Biochemist: The target is a phosphate ABC transporter substrate-binding protein from Pseudomonadota: MEAQPPNIEHVILLVAHPDVSTSCLNKDTTRAIFAMRQRTWPDGQAVQVFVLPNRNPTHARFVKEQLAAYPHQLQLAWDRIVFSGMGQAPNRVRDLNEMRQRVASTPGAVGYLEREYLDESVQVISME

The starting design is a 63-residue minibinder: SIRESARDVLEEIAEFVELGEDDVEEIDLVLEALKYYRGYFGENDEVYEKIDYYIRELRRIRQ

Predicted complex (target, then binder):
Amino acid sequence: MEAQPPNIEHVILLVAHPDVSTSCLNKDTTRAIFAMRQRTWPDGQAVQVFVLPNRNPTHARFVKEQLAAYPHQLQLAWDRIVFSGMGQAPNRVRDLNEMRQRVASTPGAVGYLEREYLDESVQVISME
Amino acid sequence: SIRESARDVLEEIAEFVELGEDDVEEIDLVLEALKYYRGYFGENDEVYEKIDYYIRELRRIRQ
Repeated sequence: MEAQPPNIEHVILLVAHPDVSTSCLNKDTTRAIFAMRQRTWPDGQAVQVFVLPNRNPTHARFVKEQLAAYPHQLQLAWDRIVFSGMGQAPNRVRDLNEMRQRVASTPGAVGYLEREYLDESVQVISME
Repeated sequence: SIRESARDVLEEIAEFVELGEDDVEEIDLVLEALKYYRGYFGENDEVYEKIDYYIRELRRIRQ
């Protein structure tokens, strides 16, 4: 009998409000969503993006590992659209409990969670 | 605020440099961000000075 080794790296999952009909995204589209360049889901529903603070290690891991980007790339993109008047920065949450709560309660929301924070209040979007 | 954004970016970049990253594509992206934020501060601002330091350091590494 071989026990599956515990995964000490917490898997970071892309999550969305249950009303989001999109179940799968590739990295390019996910990056565009989190960079606030793509503001709607494919069905036209408005996207509401939630992120942890820049210095939060889960944020850095999500951006680097799942989006193939650096936190400074996202921050630059956000500041450019805010200071040009062309858009808004994403919504900030303080921690993963608030991430789950805000994503679960906001139509069209997208964020990310470590697996241990996942529950039935949100759905997982598969990354291709 | 732009000042808070610049400080967050500087902390990320300090770690980037400390780890010895030398990928040209990554360095160019960091330089783009630094140049953007530098434009919001005067030359006597501590943030400007830190940004300018890292721009020079990254250009040296990039060579």

Where do they meet?

Structural biologist: The binder's first two helices cover a helical stretch of the target from Pro71 to Phe83, along with its loop residues Asn54, Arg55 and Tyr70. All structures and binding effects here are computed, so experiments might show something different.

Biochemist: In the first round, binder Glu32 rests against target Leu76 and forms a salt bridge with Arg80. Does E32W give the target a stronger partner than the starting design?

Structural biologist: No, a weaker one is predicted, with no reliable binding pose. Tryptophan probably cannot make up for the lost charge pairing.

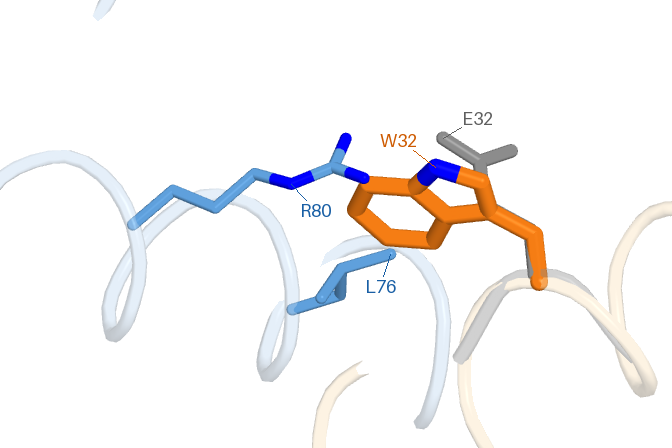
E32W overlaid on the earlier pose, with the old side chain gray, the new one orange, and target Leu76 and Arg80 blue. Here and below, any dashes link polar atoms that lie close in one sampled model; the description keeps to bonds found in a majority of the models.

Biochemist: Binder Tyr36 also lies against target Leu76 and Arg80. Does Y36F reduce affinity?

Structural biologist: Yes, predicted affinity falls, and the binder's placement becomes uncertain. Only a hydroxyl is removed, and the contacts don't explain why it matters.

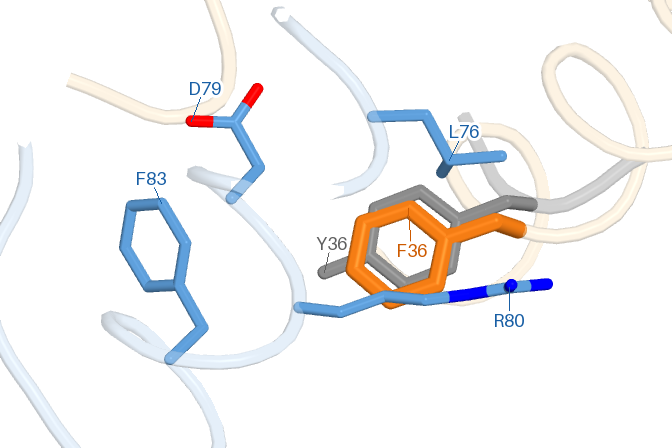
Y36F beside target Leu76, Asp79, Arg80 and Phe83.

Biochemist: Val9, on the binder's first helix, touches target His72. Is V9Q bad news for binding?

Structural biologist: Yes, modelled binding suffers, and no clear pose emerges. A longer, polar side chain may fit poorly where compact valine sat.

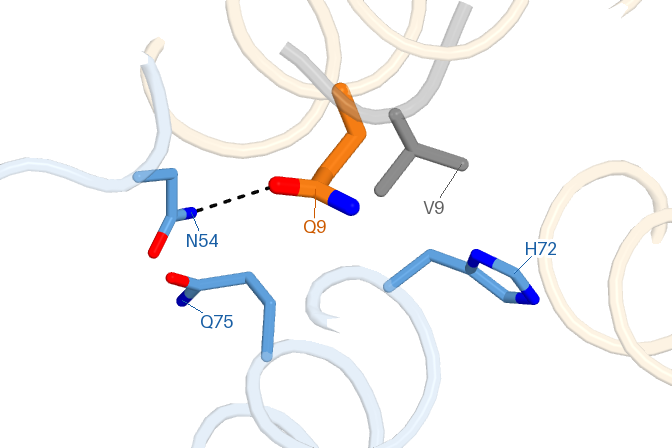
V9Q near target Asn54, His72 and Gln75.

Biochemist: Binder Glu11 lies along target Arg55 in a salt bridge. Does the E11Y variant bind more tightly or more loosely?

Structural biologist: More loosely, by prediction, with its position unresolved. Neutral tyrosine presumably gives up the attraction to arginine.

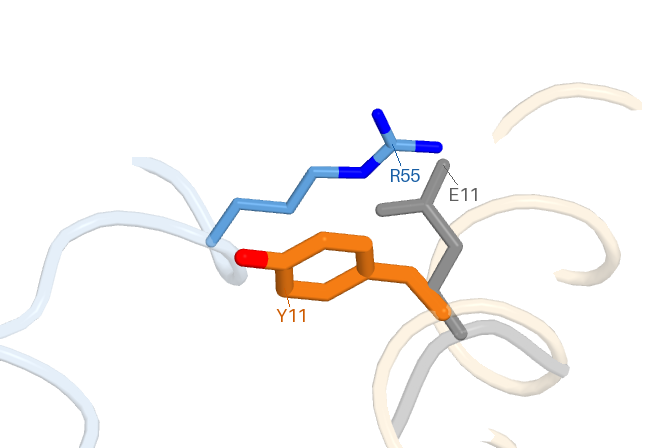
E11Y beside target Arg55.

Biochemist: Binder Tyr36 meets target Leu76 and Arg80, while binder Tyr40 meets target Phe83. Does Y36S/Y40H improve or spoil binding?

Structural biologist: It is expected to spoil it, and yields no dependable structure. Smaller side chains may cover this patch less well, though neither replacement can be blamed alone.

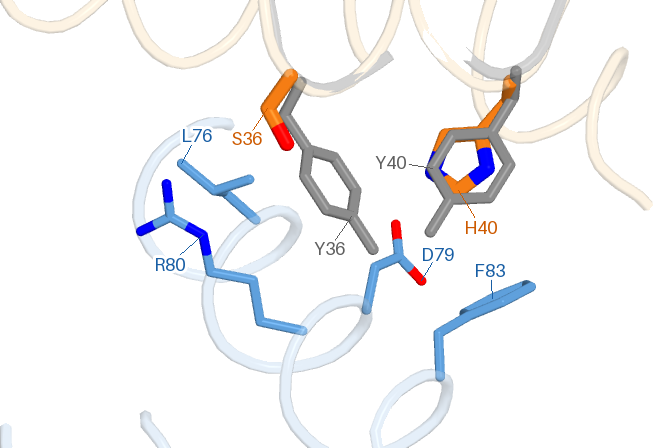
Y36S/Y40H overlaid on the earlier pose, with target Leu76, Asp79, Arg80 and Phe83.

Biochemist: Binder Glu12 sits against target Pro71 and His72, hydrogen bonding to that histidine's backbone and side chain. Does E12Q make a stronger partner?

Structural biologist: No, a weaker one in the model, without a settled pose. Glutamine keeps the size, suggesting that the charge or the second accepting oxygen matters.

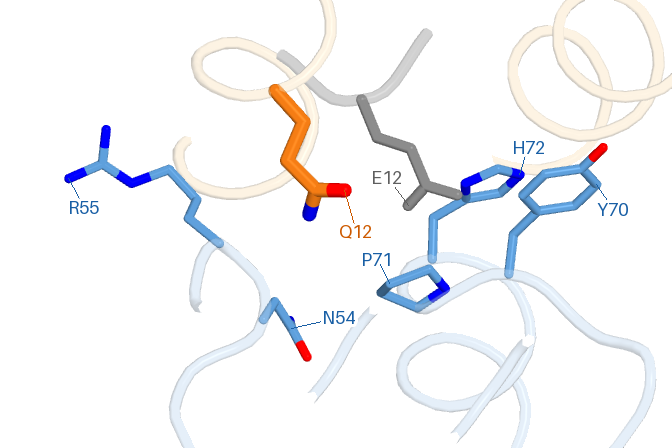
E12Q among target Asn54, Arg55, Tyr70, Pro71 and His72.

Biochemist: Back to binder Tyr40, against target Phe83. Does Y40F alone reduce affinity?

Structural biologist: No, it raises predicted affinity, and this variant becomes the current lead. Phe40 keeps the contact, and a ring without the polar hydroxyl probably suits that hydrophobic neighbor better.

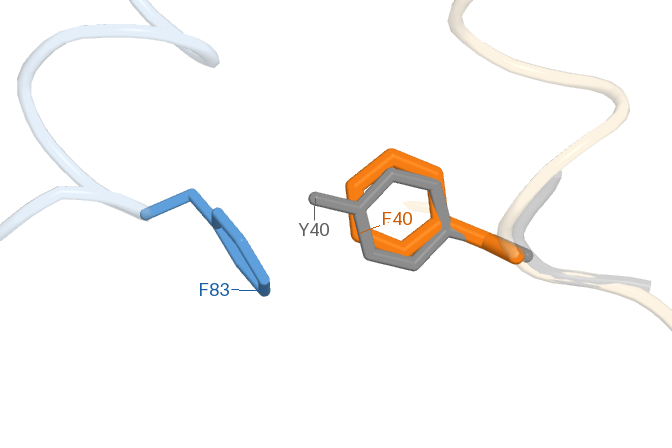
Y40F beside target Phe83.

Biochemist: Binder Glu12 hydrogen bonds to target His72, and binder Glu26 touches and hydrogen bonds to target Tyr70. Is E12P/E26Q bad news for the current lead?

Structural biologist: Yes, predicted binding suffers badly, leaving no trustworthy pose. Proline removes the carboxylate and may distort the first helix, but its effect can't be separated from that of E26Q.

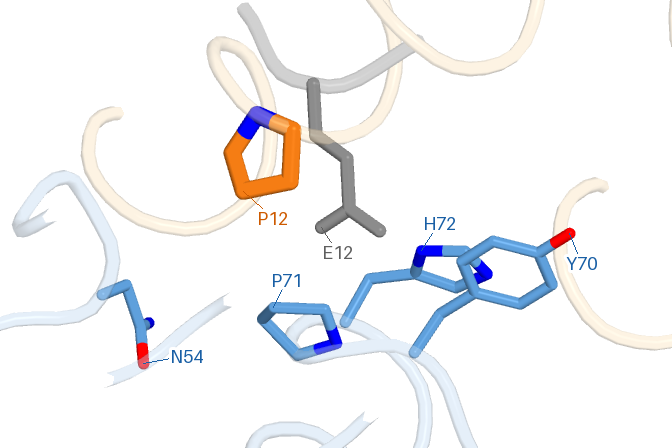
E12P near target Asn54, Tyr70, Pro71 and His72.

Biochemist: Binder Tyr36 contacts target Leu76 and Arg80, whereas Asp52, on the binder's third helix, has no lasting target contact. Does Y36F/D52E bind more tightly or more loosely?

Structural biologist: More loosely, the model says. Phe36 keeps both contacts and adds target Asp79, but binder Tyr37 loses a hydrogen bond to the backbone of target Gln75. Y36F is the likelier cause, since it also hurt alone.

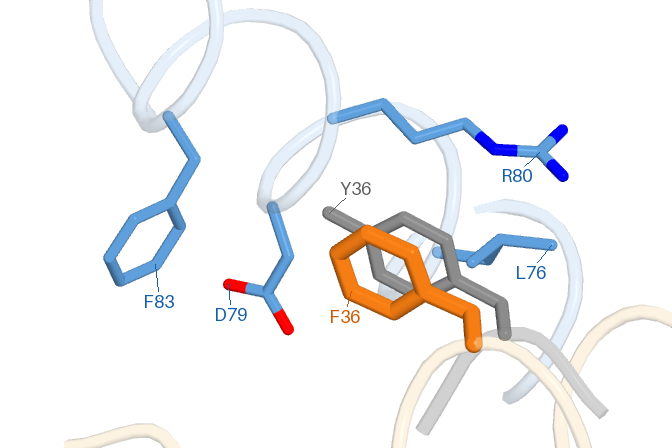
Y36F with target Leu76, Asp79, Arg80 and Phe83.

Biochemist: Binder Glu11 pairs with target Arg55, and binder Glu32 with target Arg80 while touching Leu76. Does E11F/E32S improve or spoil binding?

Structural biologist: It is predicted to spoil it severely, and the binder can't be placed reliably. Losing both salt bridges is a plausible reason, consistent with the earlier single replacements.

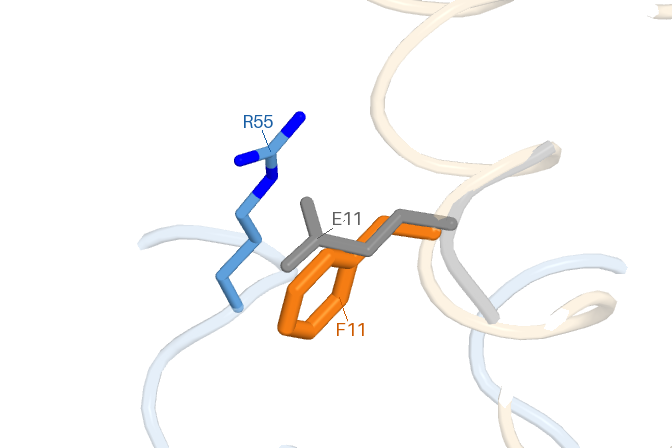
E11F beside target Arg55.

Biochemist: Binder Tyr36 covers target Leu76 and Arg80, and binder Phe40 covers target Phe83. Does Y36E/F40M make a stronger partner?

Structural biologist: No, a far weaker one by prediction, with no convincing arrangement. Removing both rings probably strips away a broad packing surface, and the glutamate might also repel target Asp79.

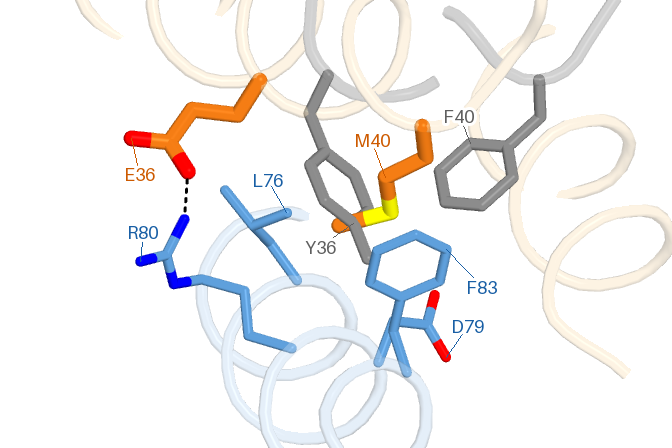
Y36E/F40M facing target Leu76, Asp79, Arg80 and Phe83.

Biochemist: Binder Glu26 leans on target Tyr70 and hydrogen bonds to it. Does E26R reduce affinity?

Structural biologist: Yes, computed affinity drops, and the pose is uncertain. Arginine is longer and oppositely charged, and likely cannot accept a hydrogen bond as glutamate does.

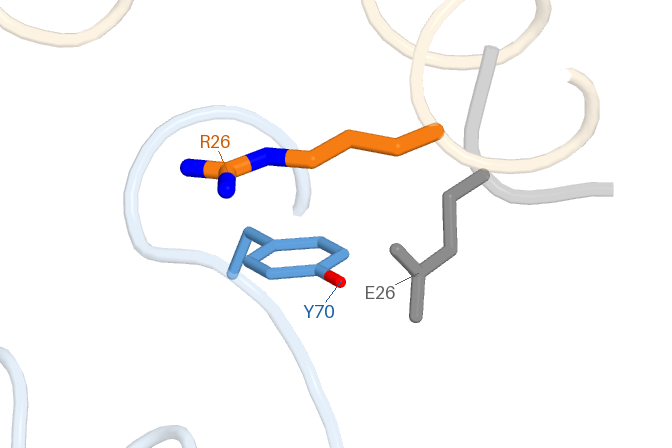
E26R beside target Tyr70.

Biochemist: Binder Val30 only grazes target His72 in the current lead, while binder Tyr36 rests on target Leu76 and Arg80. Is V30M/Y36W bad news?

Structural biologist: No, good news: predicted binding rises sharply, and both replacements join Phe40 in the current lead. Met30 settles against His72, while Trp36 spans target Leu76, Asp79, Arg80 and Phe83. The larger side chains seem to fill the interface better, though their separate shares are unknown.

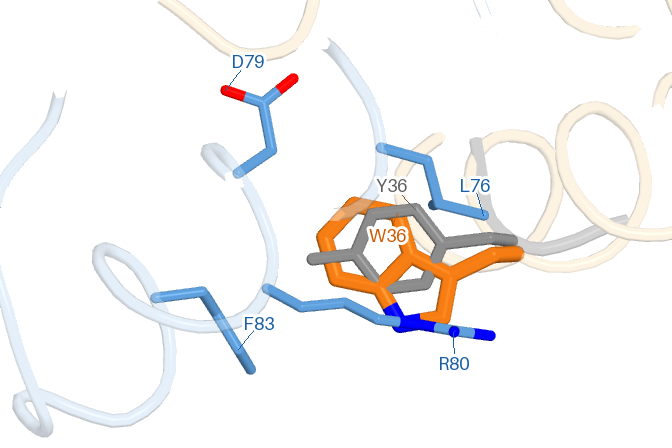
Y36W with target Leu76, Asp79, Arg80 and Phe83.

Biochemist: With binder Met30 now against target His72, does M30D bind more tightly or more loosely?

Structural biologist: Far more loosely, according to the model. Asp30 hydrogen bonds to His72, but binder Leu29 loses contact with target Tyr70, and binder Glu32 with target Leu76. That bond probably cannot repay the lost packing and the cost of taking a charge out of water.

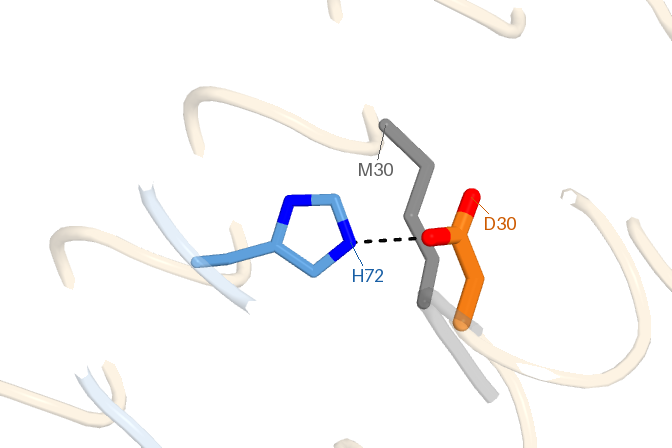
M30D beside target His72.

Biochemist: Binder Leu29 touches target Tyr70 and Gln73. Does L29S improve or spoil binding?

Structural biologist: It is predicted to improve it greatly, and joins the current lead. Ser29 keeps the Gln73 contact and both touches and hydrogen bonds to target His72, while binder Asp8 gains packing against target Arg55. A small polar side chain may allow a closer fit around the histidine.

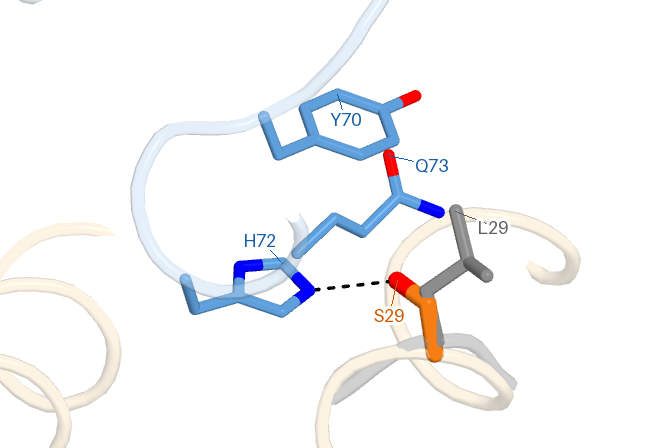
L29S near target Tyr70, His72 and Gln73.

Biochemist: Binder Asp8 contacts target Asn54 and Arg55, hydrogen bonding to the former. Binder Glu12 contacts target Pro71 and His72, hydrogen bonding to the latter. Does D8P/E12L make a stronger partner?

Structural biologist: No, a weaker one is expected. Pro8 only brushes Asn54, and Leu12 lies against Asn54, Arg55, Pro71 and His72 without the old hydrogen bonds. Binder Ile2 shifts from target Asp79 to Phe83, target Gln75 loses binder Ser5 and meets Val9, and binder Asp23 gains a hydrogen bond to target Tyr70. These gains apparently don't offset the lost polar contacts, and proline may also strain the helix.

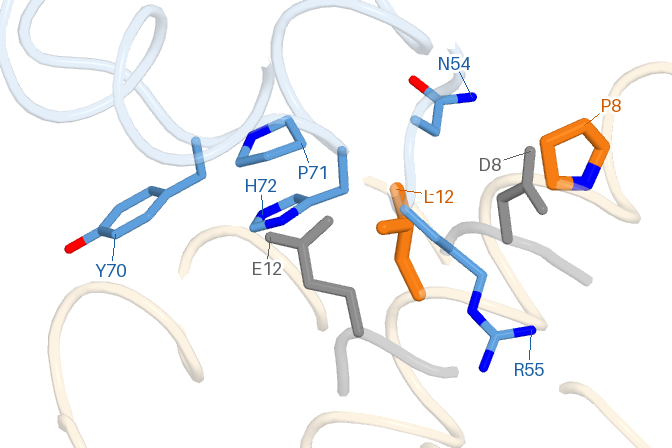
D8P/E12L among target Asn54, Arg55, Tyr70, Pro71 and His72.

Biochemist: Which design ranks best overall?

Structural biologist: The L29S/V30M/Y36W/Y40F variant, with a confidently modelled interface and far better predicted binding than the start: SIRESARDVLEEIAEFVELGEDDVEEIDSMLEALKWYRGFFGENDEVYEKIDYYIRELRRIRQ

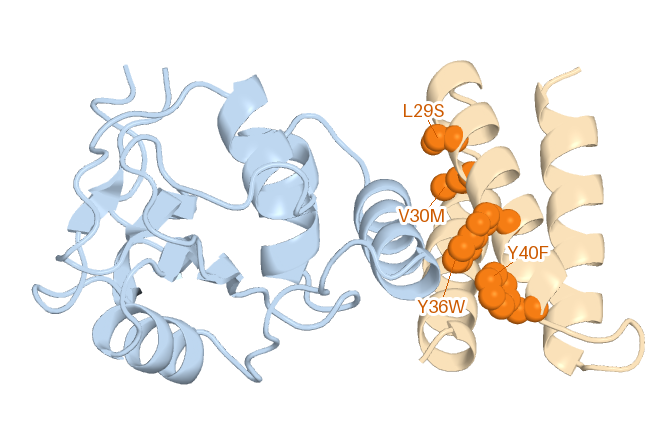
The final complex, with the target pale blue, the binder pale orange, and side chains that differ from the start as orange spheres.

Biochemist: So what does this target want from a binder?

Structural biologist: The predictions favor surrounding target His72 with a glutamate at binder position 12, a compact valine at 9, a small hydrogen-bonding serine at 29 and a methionine at 30. Over the target's surface from Leu76 to Phe83, they favor aromatic rings: tryptophan at 36, tested only together with Met30, and phenylalanine at 40. They also favor keeping glutamates at binder positions 11, 26 and 32, facing target Arg55, Tyr70 and Arg80 respectively. Binder Ser5, Asp8 and Tyr37 add hydrogen bonds, though none was varied alone.

They argue against removing those glutamates, shrinking the side chain at 36 or putting aspartate at 30. Proline in the first helix looks unfavorable too, although it appears only alongside other replacements.